Q: The target is a helix-turn-helix domain-containing protein from Escherichia, possibly a single domain of it: MKFVTVLLPEYNIEVCLPIKINLTVAEMVILELLLQGKDVSEIATYRQKSPKTISSQKLQLYKKLGIKNDILFWREVILRYNIMISCLPKANITNNIF

The starting binder is an antibody Fv: VH: QVQLQESGPGLVKPSETLSLTCTVSGFIISRFNFHWVRQAPGKGLEWLGVIYNDGTTKYNTPFTSRLTISVDTSKNQFSLKLSSVTAADTAVYYCARENILEFGHWGQGTLVTVSS VL: EIVLTQSPDFQSVTPKEKVTITCRASQSVDENLHWYQQKPDQSPKLLIKHITIRESGIPSRFSGSGSGTDFTLTINSLEAEDAATYYCQQSDEYPLTFGQGTKLEIK

The predicted pose of the binder on its target:
């Protein structure tokens, strides 16, 4: 089993999505960026690829995950795949961070 | 929050076994893949091996006969044993958590010196 | 085994200048190329993953580019805190390998 892990700093959490399905590295990277809330245009900028390329990769990822469309993405992540959430401790100036 | 901390003896005699432990806090260790990487003083980074979340391992070729990586899930720890050490094994040893084959979380590192 | 060769080995740079570090792989690593920063007596810190993706918390002055065998880390408008050694790492095949490192110092 593999896990895709994403930091969501606006919520001070780390999320971890367990993946039992064989995904390519490219598909896992797309999944990570989607979990961060990036859309196809933003992902295309980050990956320095065309939006058409990213849309095609997202479609292949959705087919493997059984996700019908963008509207259902988070529902399936939460309910079918049981995303795990861990709260990060708040930063403390006096905290020893060695 | 994931924190990794290496521990073990800082000094090991030649021909003996170097033994290190990485303690993980914040998550159950059996959900992730963990790696050992070392750095000889003044030198670059050298990948040693990985333990997968299913307990299987893969080692860098020069170390296949000397290296054992293992996990103790009850203590949330994984360990490294390197047998028959020489001065060439003197290095800072790091444990790291893998994400998608890159390392976003590293321990602080522990220096191990091989000397008589 | 994939050998990563960085260039230059060492560079002394002036603050606010643009800095470019290259990494050449002995064979294609596809998009499986990552960049780390290491300051003295510290652990490596992931900067850029999968060629172009900045890790969370990394300043936007860091960017990555390249493909196949030739990759570049760019620091646009260098800051004093960027003095460090920089490593590329490939994850296309085992064993995982790192470049030899590029040390940046401030003039």
């Amino acid at each position: 089993m593999k896990f895709v892990t994403v930091l969501l700093p606006e919520y001070n959490i780390e999320v971890c999505l367990p993946i039992k399905i064989n995904l390519t590295v490219a598909e896992m990277v797309i999944l990570e960026l989607l979990l961060q809330g990036k859309d196809v245009s933003e992902i295309a900028t980050y990956r320095q690829k065309s939006p058409k390329t990213i849309s095609s990769q997202k479609l292949q990822l959705y087919k493997k995950l059984g996700i019908k469309n963008d509207i259902l993405f988070w529902r399936e992540v939460i309910l079918r795949y049981n995303i795990m959430i861990s709260c990060l401790p708040k930063a403390n100036i006096t905290n020893n961070i060695f | 929050q994931v924190q990794l901390q290496e521990s073990g003896p800082g000094l090991v005699k030649p021909s003996e076994t170097l033994s290190l432990t990485c303690t993980v806090s914040g998550f159950i260790i059996s959900r992730f893949n963990f790696h050992w990487v070392r750095q000889a003083p003044g030198k670059g980074l050298e990948w040693l091996g990985v333990i997968y979340n299913d307990g299987t391992t893969k080692y860098n070729t020069p170390f296949t006969s000397r290296l054992t990586i293992s996990v103790d899930t009850s203590k949330n720890q994984f360990s490294l044993k390197l047998s028959s050490v020489t001065a060439a094994d003197t290095a800072v040893y790091y444990c790291a958590r893998e994400n998608i084959l890159e390392f976003g979380h590293w321990g602080q590192g522990t220096l191990v010196t091989v000397s008589s | 085994e994939i050998v990563l060769t960085q260039s230059p080995d060492f560079q002394s740079v002036t603050p606010k200048e643009k800095v470019t570090i290259t990494c050449r792989a002995s064979q294609s690593v596809d998009e499986n190329l990552h960049w780390y920063q290491q300051k003295p007596d510290q652990s490596p810190k992931l900067l850029i993953k999968h060629i172009t993706i900045r890790e969370s918390g990394i300043p936007s002055r860091f960017s990555g580019s390249g493909s196949g065998t030739d990759f570049t880390l760019t620091i646009n408008s260098l800051e004093a805190e960027d003095a460090a050694t920089y490593y590329c790492q490939q994850s296309d095949e085992y064993p995982l390998t790192f470049g030899q490192g590029t040390k940046l110092e401030i003039k």

Where do they meet?

A: The heavy chain covers target strands bearing Phe3, Glu14 and Met84 and reaches helical Met28 and Val29. The light chain meets Val29, Glu32, Leu33 and the stretch from Tyr46 to Lys49. Binder residues carry H: or L:, target residues have no prefix, and numbering is sequential along each chain. All structures and substitution effects are computed predictions, not measurements.

Q: What does H:arginine 31 to phenylalanine do?

A: It is expected to help, and this variant becomes the incumbent, the design that subsequent substitutions build on. Both side chains rest against Phe3 and Met84, but an uncharged ring probably suits that hydrophobic pair better. Neighbouring H:Phe32 also gains contact with Thr5.

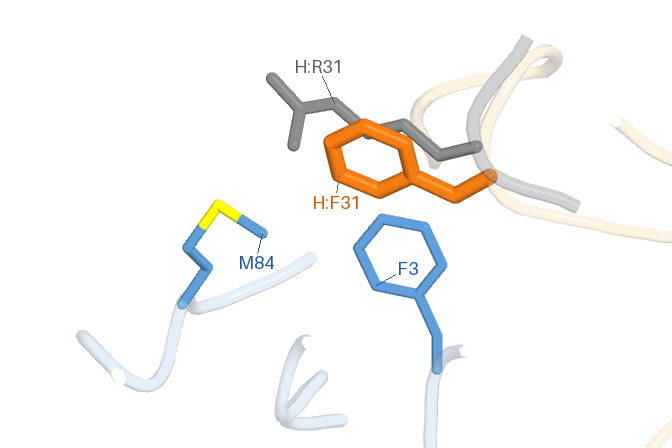
H:arginine 31 to phenylalanine, with the old side chain gray, the new one orange, and target Phe3 and Met84 blue. Dashes in these pictures mark polar contacts in a single prediction; the description keeps to bonds found in a majority of the models.

Q: And H:phenylalanine 31 to arginine with L:glutamate 31 to aspartate?

A: That pair is expected to hurt. The returning arginine touches Met84 but not Phe3, while aspartate preserves the salt bridges to Arg47 and Lys49. Losing the ring is the likelier cause, given the previous variant.

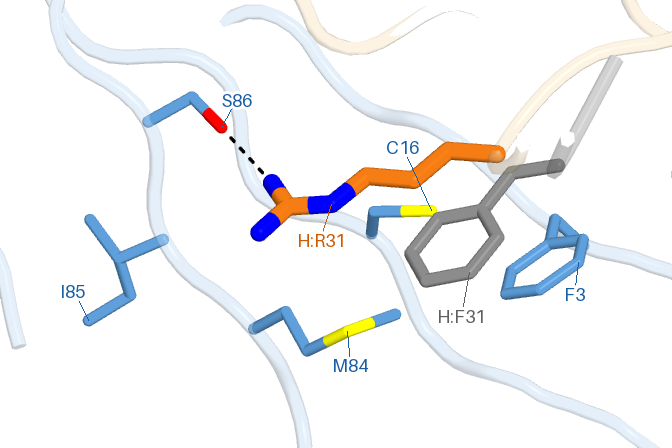
H:phenylalanine 31 to arginine, near Phe3 and Met84.

Q: What about H:leucine 101 to glycine with L:isoleucine 53 to arginine?

A: These are expected to hurt badly. H:Leu101 only grazes Val25, whereas L:Ile53 lies against Leu33 and Arg47, where another positive charge may be unwelcome. The variant has no reliably predicted placement, so the cause stays uncertain.

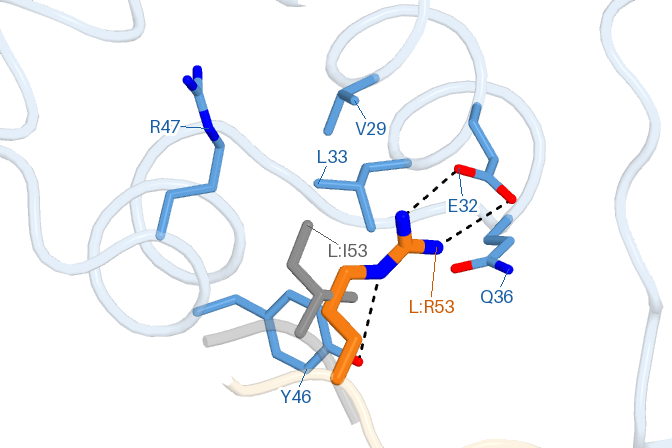
L:isoleucine 53 to arginine, near Leu33, Tyr46 and Arg47.

Q: How does H:phenylalanine 31 to tryptophan fare with L:histidine 50 to valine?

A: Together they are expected to hurt. Tryptophan keeps Phe3 and Met84 and adds Cys87 and Leu88, and valine still meets Val29. However, H:Ile100 loses its own contact with Val29, which may outweigh the larger ring's extra reach.

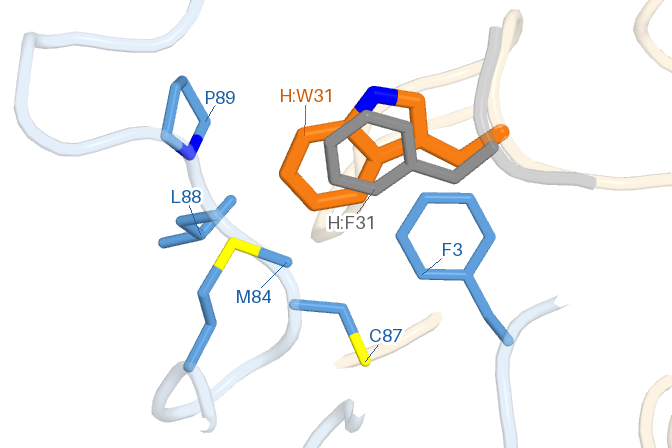
H:phenylalanine 31 to tryptophan, near Phe3, Met84, Cys87 and Leu88.

Q: And L:threonine 52 to methionine alone?

A: It is expected to hurt. Threonine hydrogen-bonds to the Tyr46 backbone. Methionine lies along Tyr46, Arg47 and Gln48 but has no hydroxyl to donate that bond, and the backbone bond from L:Gly64 to Gln48 also disappears. Added packing apparently cannot replace them.

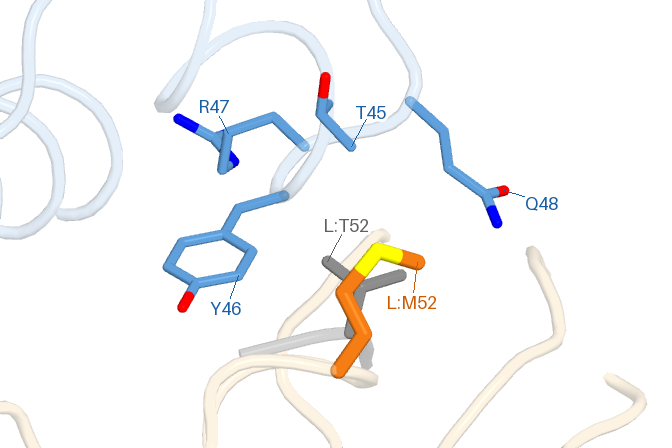
L:threonine 52 to methionine, beside Tyr46, Arg47 and Gln48.

Q: What follows from H:phenylalanine 32 to histidine plus H:arginine 97 to tyrosine?

A: The combination is expected to hurt greatly. In the incumbent, H:Phe32 contacts Thr5 and Cys16, and H:Arg97 forms a salt bridge with Glu14. Tyrosine cannot supply that charge, but the modelled complex is too uncertain to apportion blame.

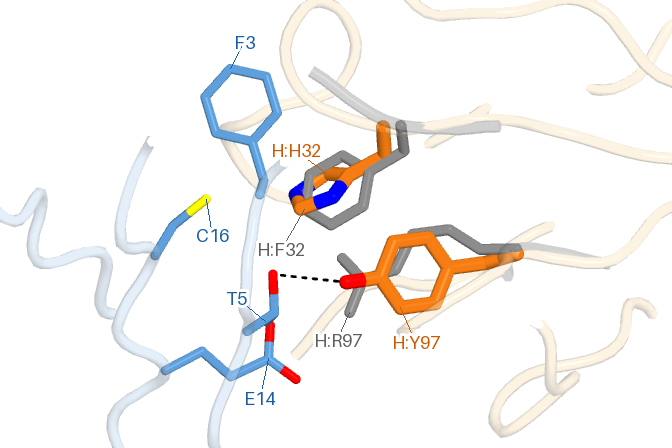
H:phenylalanine 32 to histidine and H:arginine 97 to tyrosine, near Thr5, Glu14 and Cys16.

Q: And H:arginine 97 to leucine with H:isoleucine 100 to arginine?

A: This too is expected to hurt severely. No dependable arrangement emerges, so the explanation rests on chemistry: leucine removes the charge facing Glu14, while arginine brings one to where isoleucine nestles against Met28, Val29 and Glu32.

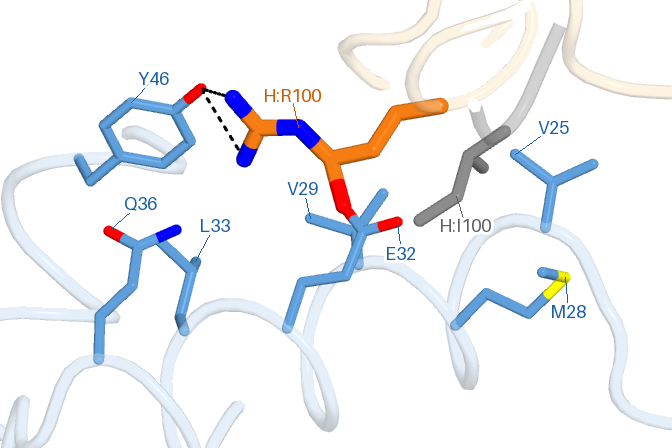
H:isoleucine 100 to arginine, near Met28, Val29 and Glu32.

Q: What does L:glutamate 31 to tryptophan do?

A: The substitution is expected to hurt. It trades salt bridges with Arg47 and Lys49 for packing against Val25, Ala26, Val29 and Arg47, and L:Ile53 loses touch with Arg47. This basic patch seems to prefer an acidic partner.

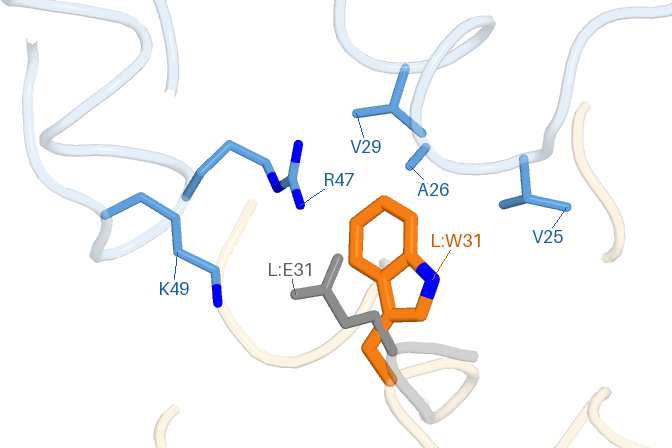
L:glutamate 31 to tryptophan, near Val25, Val29, Arg47 and Lys49.

Q: How about H:tyrosine 52 to asparagine with L:leucine 96 to tryptophan?

A: They are expected to help, and both enter the incumbent. Neither position steadily contacts the target before or after. Elsewhere, H:Asn99 gains a hydrogen bond to Glu32 and H:Leu101 settles against Val25, suggesting an indirect adjustment of the third heavy-chain loop. Neither substitution can be credited alone.

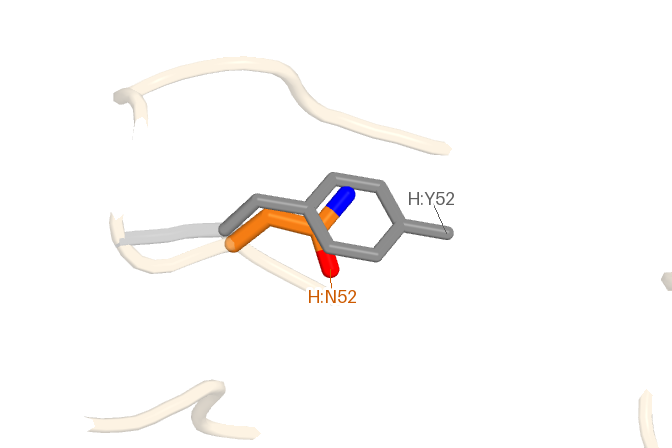
H:tyrosine 52 to asparagine, with no target residue close enough to draw.

Q: And H:phenylalanine 27 to leucine with H:isoleucine 100 to valine?

A: They are expected to hurt considerably. H:Leu27 contacts Cys87, which phenylalanine only brushes. The shorter H:Val100 keeps Met28 but loses Val29 and Glu32, and H:Asn99 gives up its Glu32 bond. A reduced hold on this helix may explain the result, despite new hydrogen bonds to Thr5.

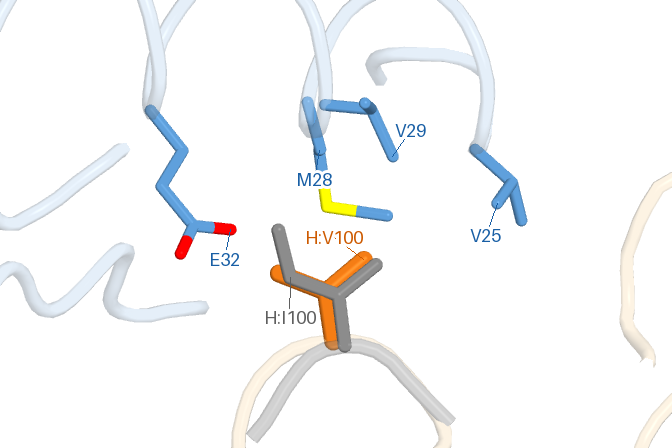
H:isoleucine 100 to valine, beside Met28, Val29 and Glu32.

Q: What happens with H:phenylalanine 32 to tyrosine?

A: Little change is expected, so the incumbent stays. The ring still rests on Thr5 and now hydrogen-bonds to it, while H:Asn99 switches from that residue's side chain to its backbone. The added hydroxyl brings no evident net benefit.

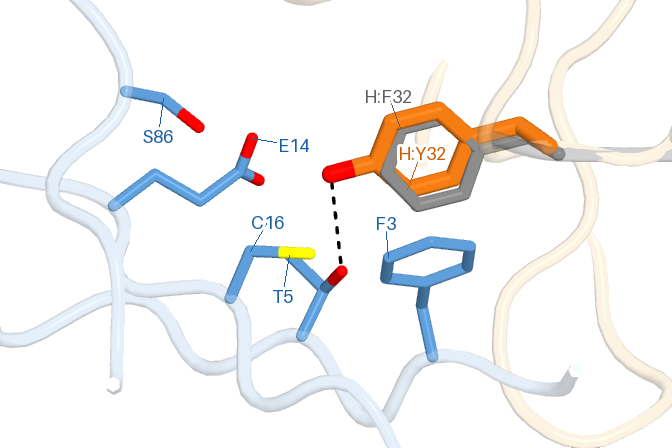
H:phenylalanine 32 to tyrosine, near Phe3, Thr5 and Cys16.

Q: And L:asparagine 32 to valine with L:isoleucine 53 to valine?

A: The pair is expected to be roughly neutral and is not kept. L:Val32 sits more closely against Val25, but L:Val53 only skims Leu33, Tyr46 and Arg47. The Lys49 salt bridge and the H:Asn99 bond to Glu32 are among the losses, while H:Asn99 gains the Thr5 backbone. These changes may cancel.

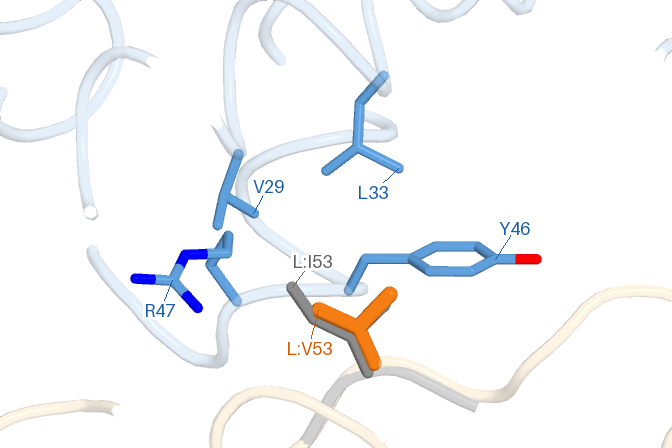
L:isoleucine 53 to valine, beside Leu33, Tyr46 and Arg47.

Q: What about H:glycine 26 to asparagine with H:phenylalanine 31 to tyrosine?

A: They are expected to make little difference, leaving the incumbent in place. H:Asn26, like glycine, stays at the fringe near Ser86. Tyrosine loses Met84 but keeps a ring against Phe3, which may be enough.

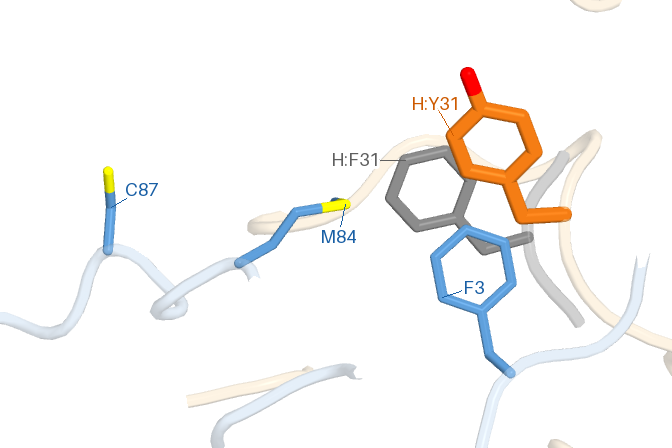
H:phenylalanine 31 to tyrosine, near Phe3, Met84 and Cys87.

Q: And H:phenylalanine 31 to isoleucine with L:threonine 52 to glutamate?

A: This variant is expected to hurt the interface markedly. Isoleucine retains Phe3 and Met84. Glutamate gains a salt bridge with Arg47 but forfeits the Tyr46 backbone bond and the Gln48 contact. The missing bond echoes the methionine variant, though losing the aromatic ring could also contribute.

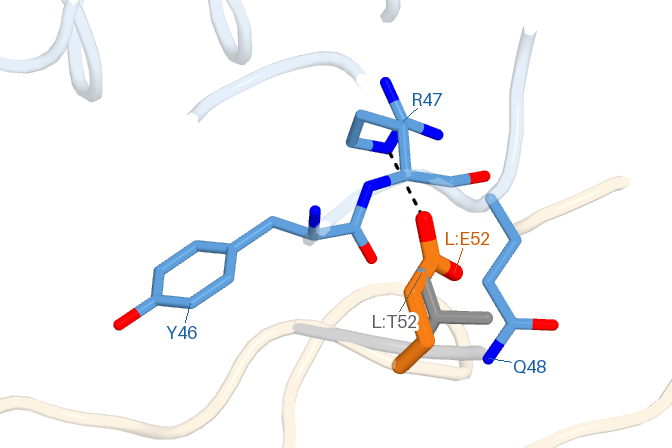
L:threonine 52 to glutamate, beside Tyr46, Arg47 and Gln48.

Q: How does H:phenylalanine 32 to leucine fare with H:leucine 101 to asparagine?

A: The two are expected to help, giving a new incumbent. H:Leu32 touches Phe3 as well as Thr5, and H:Phe27 now lies against Glu14, Val15 and Cys16. H:Asn101 only grazes Val25, and the Lys49 salt bridge is lost. A closer fit along the strands plausibly outweighs those losses, although the substitutions' separate effects are unknown.

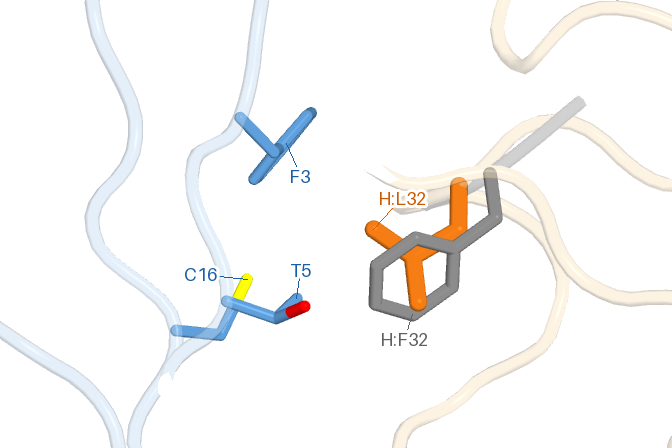
H:phenylalanine 32 to leucine, near Phe3, Thr5 and Cys16.

Q: Which design ranks highest overall?

A: This last incumbent, whose confidently modelled interface is predicted to be far better than the starting one. It carries H:Phe31, H:Leu32, H:Asn52, H:Asn101 and L:Trp96: VH: QVQLQESGPGLVKPSETLSLTCTVSGFIISFLNFHWVRQAPGKGLEWLGVINNDGTTKYNTPFTSRLTISVDTSKNQFSLKLSSVTAADTAVYYCARENINEFGHWGQGTLVTVSS VL: EIVLTQSPDFQSVTPKEKVTITCRASQSVDENLHWYQQKPDQSPKLLIKHITIRESGIPSRFSGSGSGTDFTLTINSLEAEDAATYYCQQSDEYPWTFGQGTKLEIK

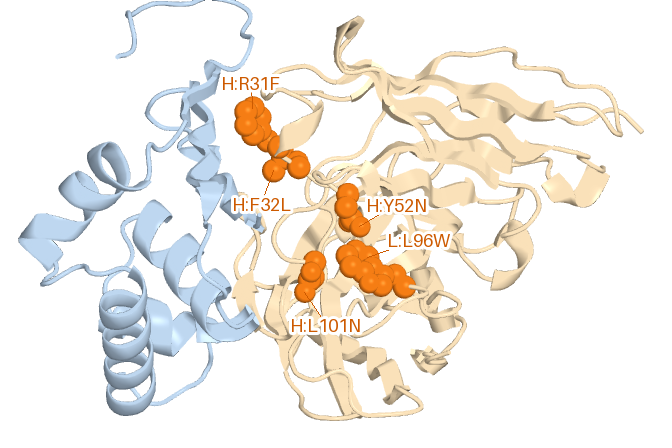
The final complex, with the target pale blue, the binder pale orange and side chains that differ from the start as orange spheres.

Q: What does this target want from a binder?

A: The predictions favor hydrophobic cover over the strands: phenylalanine at H:31 against Phe3 and Met84, H:Leu32 against Phe3 and Thr5, and H:Phe27 reaching from Glu14 across to Ser86. On the helices they favor full-length aliphatic side chains, with H:Ile100 on Met28 and Val29 and L:Ile53 on Leu33 and Tyr46, though that evidence comes from paired substitutions and one pair tolerates L:Val53.

Around these patches they favor matched polar partners: H:Arg97 for Glu14, L:Lys49 for Glu32, an acid at L:31 for Arg47, and the small hydroxyl-bearing L:Thr52 for the Tyr46 backbone. H:Asn52 and L:Trp96 are favored as a pair despite lacking steady target contacts. The predictions argue against putting arginine at the hydrophobic positions, shortening H:Ile100, or trading the polar contacts of L:Glu31 and L:Thr52 for bulk.